Side-chain requirements at a mixed helix and loop site on a bacterial DinB-like protein

The site examined here poses two chemical problems at once. One part is a helix that exposes aromatic and aliphatic side chains, which a binder must cover with nonpolar groups of suitable shape. Beside it lie loops and strand ends carrying lysines, an aspartate, serines and isoleucines, where greasy contact has to coexist with hydrogen bonding and charge. The target was a DinB-like domain-containing protein from Bacteria, and the binder was a 73-residue minibinder.

Target sequence: MKIASEKLIQDLVERTRININQVKKFNSLSVEILNQKPGSEKWSILECIEHLNLYGDFYIPEISRSIGKSKTESNATFKSGFLGNYFAKTMLPKEKLNKMKTFKDKNPIGSSLDKTTLQRFLTQQVQLLDLLEKAKMVDLNKTKTAISISKWIKLKLGDTFRVVIYHNDRHMVQANKILQ

Starting binder sequence: SKYSRKALEQMLAGAYQMRKDAAVEKVEEFREKRASGELTKKMRRKLTRKYKRFFRQVRALKRAIRAELRKLQ

The predicted pose of the binder on its target:
Amino acid sequence: MKIASEKLIQDLVERTRININQVKKFNSLSVEILNQKPGSEKWSILECIEHLNLYGDFYIPEISRSIGKSKTESNATFKSGFLGNYFAKTMLPKEKLNKMKTFKDKNPIGSSLDKTTLQRFLTQQVQLLDLLEKAKMVDLNKTKTAISISKWIKLKLGDTFRVVIYHNDRHMVQANKILQ
Amino acid sequence: SKYSRKALEQMLAGAYQMRKDAAVEKVEEFREKRASGELTKKMRRKLTRKYKRFFRQVRALKRAIRAELRKLQ
């Protein structure tokens, strides 16, 4: 994929704003509805959002660090890396939410997530919008970030933003289908 | 590990497909550059390094996924 860097950033900002607005709508729903599972091995709305929060917990600091250390100047063109393009198409596995037993231990009333999951996501998306703005000043091709499965594997910054935000989009679609 | 076995197996299958697609893309890009008269010695060296780097990254990805799978034994 080859695209103007400004157009890529604009697209990713628009997707992030749409996802922010959707989660604000989820905030009007009861915690009971937000925790309903559509099947025995399918995620609730809050589980979808917490899954995205776990990705953001790794990638937001990693993106911030990489931009802060970058000594590059903006480049008018972004060309996706081969590996990064495959990750952006979401070959990455879903994290196992059932491994979040520390939240269970901290909530003796039950094992369900609550609306603070939504607030964590909204906070992360505001941080992500700030990082997208800062990314205008660096080369999206030459600035590199690690991936969550291995610190030794690097992606172009533009591809890392695509991975995070396309992954947000995918699970947002999944979460919205639960309401339908 | 924070990844399920099924997710890791899907990632590994994806990495194998990635290697196949890159091999096809390499052949096509060399063919295109030759047809356009752009396949100079310098360009051939540049494309060779490009694809060698990508194949190294795919091998590293497969090793990382297999390491995670071993943690689930």

All structures and all effects described here were computed by prediction, and none has been confirmed by experiment.

In the starting design, binder helix 1 placed Met18 on target Leu83 and Tyr86, Ala22 on target Phe82, and Met11 on target Pro93 and Ile149. Binder Asp21 hydrogen-bonded to target Tyr86. From helix 2, Phe54 packed on target Phe82, Gln57 on Leu83, and Leu61 on Phe87 and Ile153. The binder's N-terminal loop reached the target's loops through Lys2, Tyr3 and Ser4. Each design below was compared with the running best, which at the outset was this starting design.

The first design carried p.Ala7Trp, near the start of binder helix 1, and the mutation was predicted to be neutral. Ala7 had made only slight contact with target Lys94, whereas Trp7 packed on target Glu95 and Ile149. The binding pose shifted, Tyr3 gained a hydrogen bond to the backbone of target Ser148, and binder Glu68 lost its packing on Ile149. The new aromatic contact was probably offset by losses elsewhere. The starting design remained the running best.

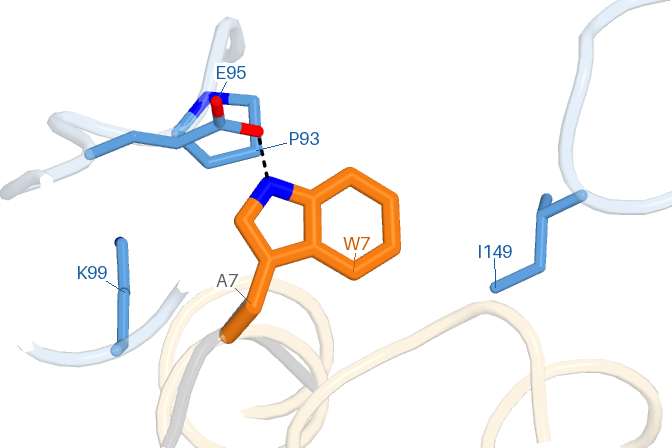
The p.Ala7Trp close-up shows the old side chain in gray, the new one in orange and target residues Pro93, Glu95, Lys99 and Ile149 in blue, with the old binder laid onto the new pose. Dashes in these pictures mark polar contacts in a single prediction; the text goes by what most predictions agree on, which may be fewer bonds.

The next design tested p.Tyr3Ile in the N-terminal loop, and predicted affinity decreased. Tyr3 had packed on target Pro93 and Ile149 and hydrogen-bonded to Ser148. The model did not settle on a reliable arrangement for Ile3, so its new contacts cannot be described. Isoleucine is nonpolar but has neither an aromatic ring nor a hydroxyl, and the loss of one or both may have contributed. The running best was unchanged.

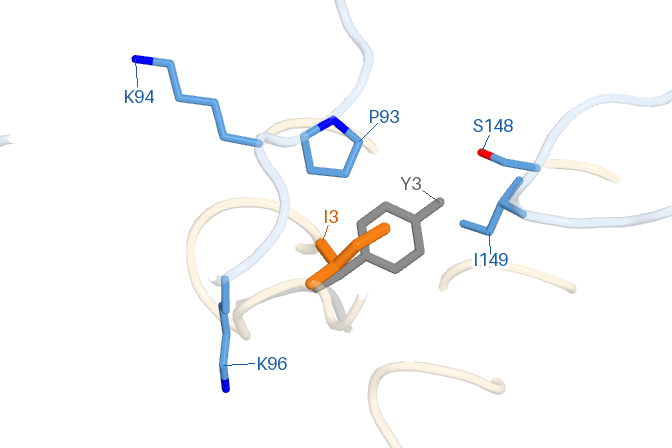
The p.Tyr3Ile close-up shows target residues Pro93, Lys94, Lys96, Ser148 and Ile149, with the variant laid onto the earlier design's pose.

With p.Met11Asn, in binder helix 1, the design was expected to be a much weaker binder. Met11 had rested on target Pro93 and Ile149, a nonpolar pair, and no trustworthy placement emerged for Asn11. A likely reason is polarity: asparagine offers an amide where the methionine had supplied a flexible greasy chain. The mutation was not carried forward.

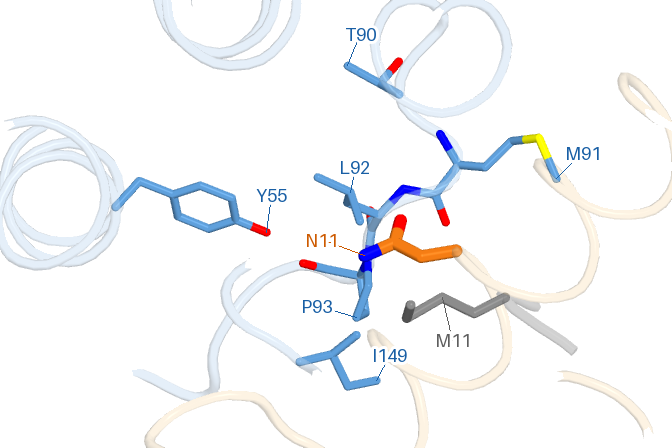
The p.Met11Asn close-up shows target residues Tyr55, Thr90, Met91, Leu92, Pro93 and Ile149, with the variant laid onto the earlier design's pose.

Position 3 was then stripped of its side chain by p.Tyr3Gly, a mutation predicted to be neutral. Gly3 kept only slight contact with target Thr102, losing the tyrosine's packing and hydrogen bond. The pose shifted: binder Ser4 gained a hydrogen bond to the backbone of target Lys104, and Ala7 packed on Lys101 and Thr102. In exchange, Glu25 lost Phe82, while Ala60 and Leu61 lost Ile153. The new loop contacts may have compensated for what was lost. The starting design stayed in place as the running best.

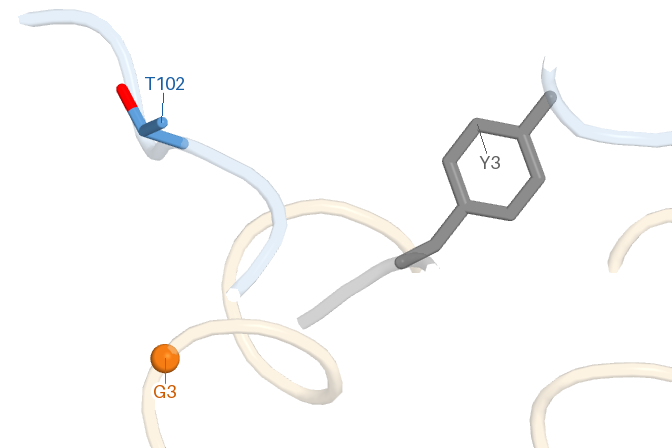
The p.Tyr3Gly close-up shows target residue Thr102, with the old binder laid onto the new pose.

The p.Ser4Lys mutation, one residue along the same loop, was expected to hurt binding. Ser4 had packed on target Lys96, and the model gave no dependable position for Lys4. Placing a second positive charge near Lys96 plausibly introduced repulsion that the small, neutral serine had avoided. Ser4 was retained.

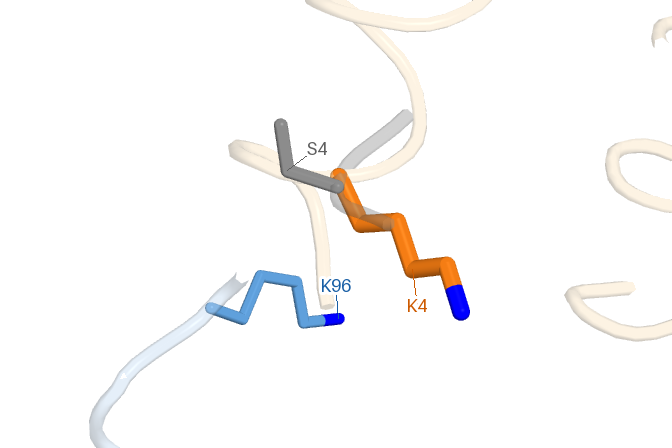
The p.Ser4Lys close-up shows target residue Lys96, with the variant laid onto the earlier design's pose.

On binder helix 2, p.Leu61Gln was predicted to destabilize the complex strongly. Leu61 had packed on target Phe87 and Ile153, joining the aromatic helix to the neighboring strand. The contacts of Gln61 could not be assigned with confidence. Glutamine's polar amide is poorly matched to these two nonpolar partners, which probably explains the direction of the effect. The running best kept Leu61.

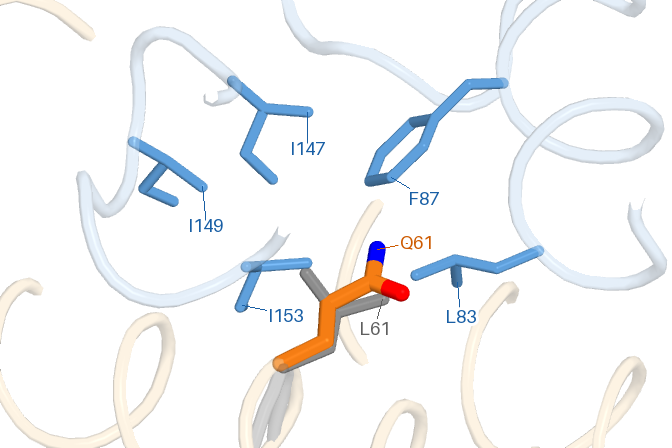
The p.Leu61Gln close-up shows target residues Leu83, Phe87, Ile147, Ile149 and Ile153, with the variant laid onto the earlier design's pose.

A return to position 11 with p.Met11Phe produced another large decrease in predicted affinity. This mutation preserved nonpolar character where Met11 had met target Pro93 and Ile149, yet the model again failed to place the new side chain reliably. Hydrophobicity alone was therefore not enough. The bulkier, more rigid phenylalanine ring may have suited the space less well than flexible methionine. Met11 was kept.

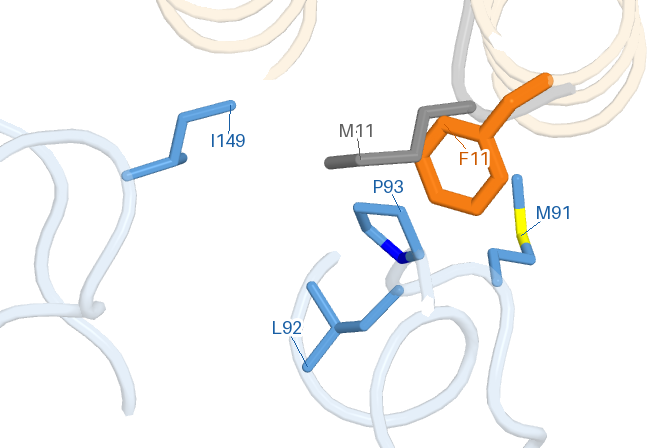
The p.Met11Phe close-up shows target residues Met91, Leu92, Pro93 and Ile149, with the variant laid onto the earlier design's pose.

Further along helix 1, p.Met18Glu was predicted to be highly deleterious. Met18 had packed on target Leu83 and Tyr86, and Glu18 had no arrangement that could be read with confidence. Glutamate is of comparable length but carries a negative charge, which would be costly to bury against such nonpolar surfaces. The running best did not change.

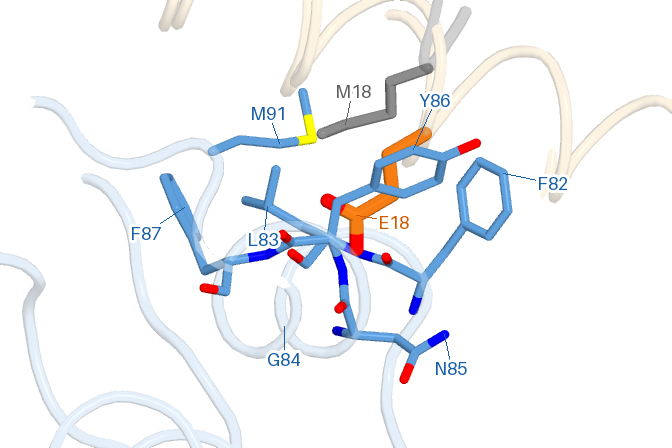
The p.Met18Glu close-up shows target residues Phe82, Leu83, Gly84, Asn85, Tyr86, Phe87 and Met91, with the variant laid onto the earlier design's pose.

The shorter acid was tried at the same position as p.Met18Asp, and this design too was expected to be a much weaker binder. The packing of Met18 on target Leu83 and Tyr86 was again the contact at stake, and the fate of Asp18 remained unclear. Because both acids fared badly, negative charge is the more likely shared problem than side-chain length. Met18 stayed.

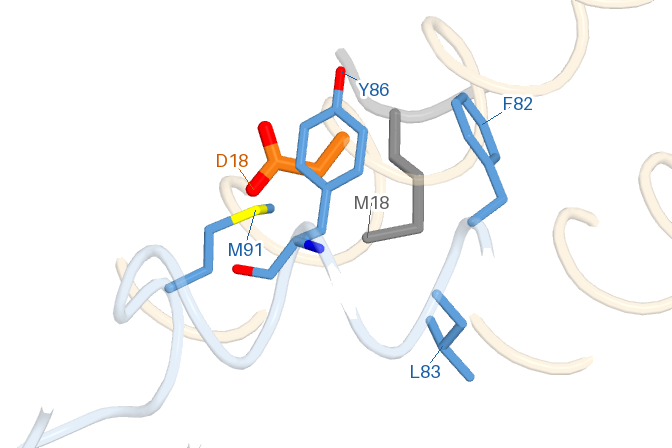
The p.Met18Asp close-up shows target residues Phe82, Leu83, Tyr86 and Met91, with the variant laid onto the earlier design's pose.

The p.Leu8Met mutation, also in helix 1, caused a large predicted loss of affinity despite exchanging one nonpolar residue for another. Leu8 had made only slight contact with target Ile149, and no secure pose was obtained for Met8. The contacts do not explain an effect of this size. The mutation was set aside.

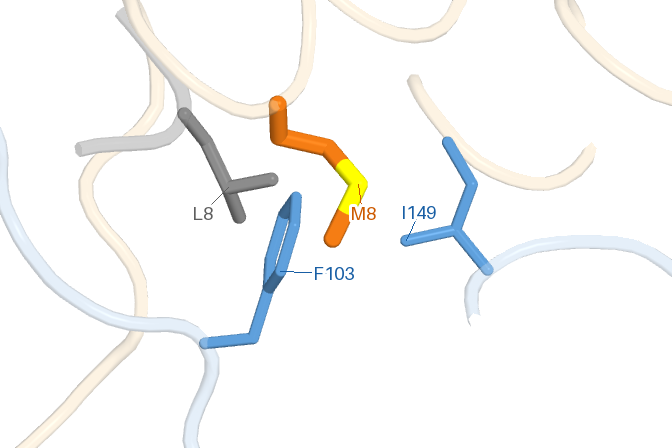
The p.Leu8Met close-up shows target residues Phe103 and Ile149.

Position 3 was tested again with p.Tyr3Leu, which was predicted to be deleterious. As with isoleucine, the starting contacts were packing on target Pro93 and Ile149 and a hydrogen bond to Ser148, and the replacement could not be placed reliably. An aliphatic chain of either shape thus appeared to be a poor substitute for tyrosine here. Tyr3 remained in the running best.

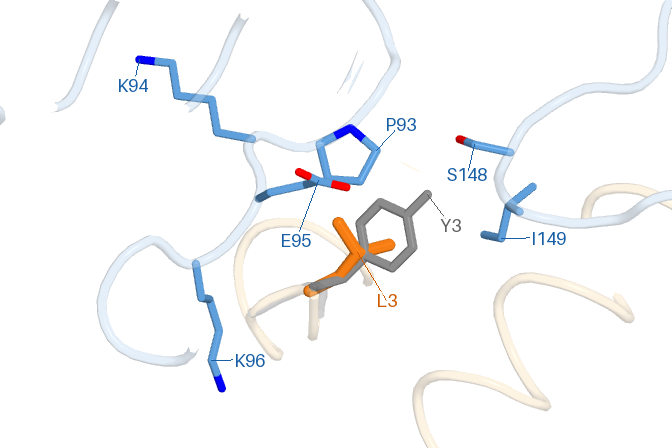
The p.Tyr3Leu close-up shows target residues Pro93, Lys94, Glu95, Lys96, Ser148 and Ile149, with the variant laid onto the earlier design's pose.

The p.Tyr3Phe mutation removed the hydroxyl but kept the ring, and it was predicted to be neutral. The pose shifted so that Phe3 packed on target Phe103 and Ile149, in place of tyrosine's contacts with Pro93 and Ile149 and its hydrogen bond to Ser148. Aromatic packing may have made up for the missing hydroxyl. The starting design was still the running best.

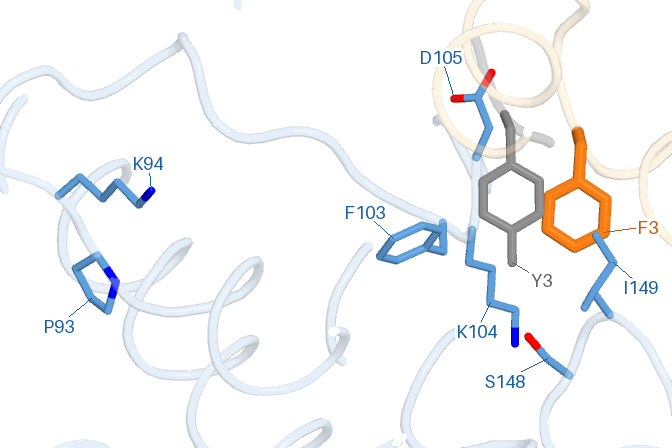
The p.Tyr3Phe close-up shows target residues Pro93, Lys94, Phe103, Lys104, Asp105, Ser148 and Ile149.

In the middle of binder helix 1, p.Gly14Tyr was predicted to stabilize the complex by a large margin. Gly14 had only grazed target Met91. Tyr14 packed on Tyr86, Phe87 and Thr90 and hydrogen-bonded to Thr90. In the shifted pose, Tyr3 also hydrogen-bonded to the backbone of Ser148 and Val58 packed on Phe82, while Met11 lost Ile149, Glu25 lost Phe82 and Ala60 lost Ile153. The ring and hydroxyl of tyrosine suit this mixed aromatic and polar patch, a probable source of the gain. This design became the running best, and p.Gly14Tyr was carried forward.

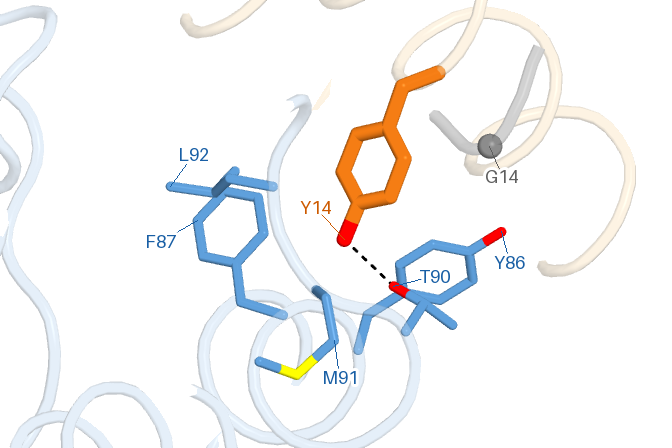
The p.Gly14Tyr close-up shows target residues Tyr86, Phe87, Thr90, Met91 and Leu92.

On that new background, p.Gln10Asn was predicted to be neutral. Neither Gln10 nor Asn10 made a lasting contact with the target. Elsewhere, binder Glu25, Lys50 and Tyr51 gained packing on target Phe82, while Met18 lost Phe82 and Leu83 and Ala22 lost Phe82. The small change at a position without target contact offers no clear reason for this rearrangement. The p.Gly14Tyr design remained the running best.

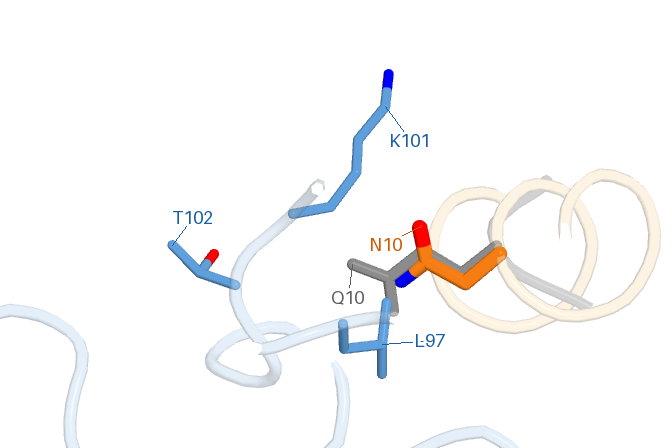
The p.Gln10Asn close-up shows target residues Leu97, Lys101 and Thr102, with the old binder laid onto the new pose.

The p.Ala22Leu mutation, also in helix 1 and added to p.Gly14Tyr, was expected to help. Ala22 already packed on target Phe82, and Leu22 kept that same partner. The larger nonpolar side chain could cover more of the phenylalanine, which is a reasonable explanation for the increase in predicted affinity. The design replaced its predecessor as the running best.

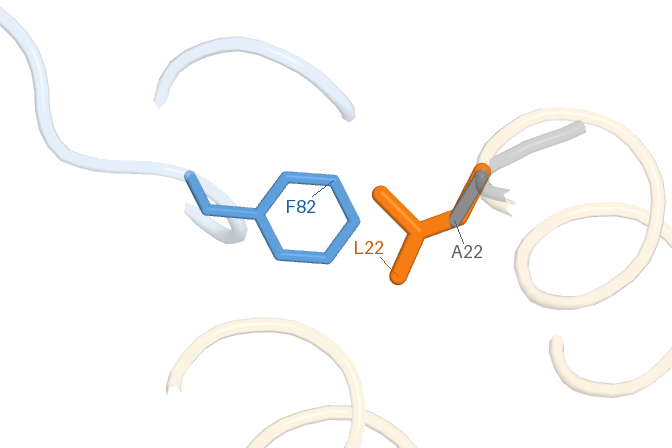
The p.Ala22Leu close-up shows target residue Phe82, with the old binder laid onto the new pose.

The overall best was therefore the p.Gly14Tyr/p.Ala22Leu design, expected to be a far stronger binder than the starting design.

Final binder sequence: SKYSRKALEQMLAYAYQMRKDLAVEKVEEFREKRASGELTKKMRRKLTRKYKRFFRQVRALKRAIRAELRKLQ

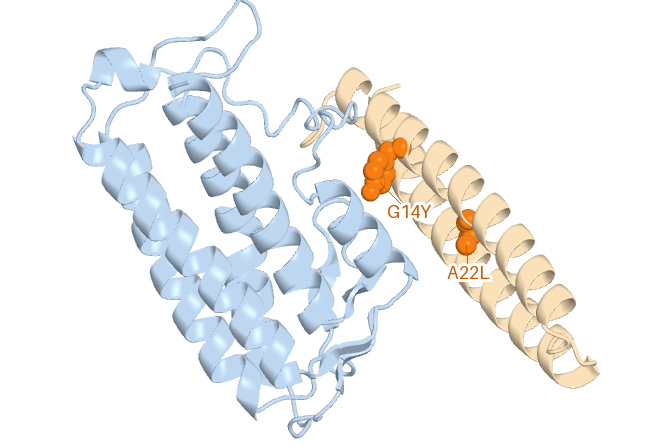
The whole final complex shows the target in pale blue and the binder in pale orange, with the side chains that differ from the start as orange spheres.

For this target, the predictions favored a binder that covers the aromatic helix with nonpolar and aromatic side chains. In the final model, binder Met18 packed on Phe82, Leu83, Tyr86 and Phe87, Leu22 on Phe82, and Leu61 on Phe87 and Ile153. Position 18 should avoid acids, and position 61 should avoid glutamine. Position 14 favored tyrosine over glycine, with packing on Tyr86, Phe87 and Thr90 and a hydrogen bond to Thr90. Position 22 favored leucine over alanine. Phe54, Gln57 and Val58 also contributed contacts from helix 2, and Asp21 hydrogen-bonded to Tyr86, but these four were never varied, so their importance is untested.

At the loops, position 3 tolerated tyrosine, phenylalanine and even glycine, but not leucine or isoleucine. An aromatic residue is a sensible choice there, though not a proven requirement. In the final model, Tyr3 packed on Asp105 and Ile149 and formed hydrogen bonds with Asp105, Ser148 and Ile149. Lysine is best avoided at position 4, near target Lys96. Methionine was favored over asparagine and phenylalanine at position 11, and leucine over methionine at position 8, but both comparisons were made before p.Gly14Tyr shifted the pose, and the reason at position 8 remains unknown. The general lesson is to match nonpolar surface with nonpolar side chains of fitting shape, add polar groups where they can find a partner, and keep unpaired charge out of the aromatic patch.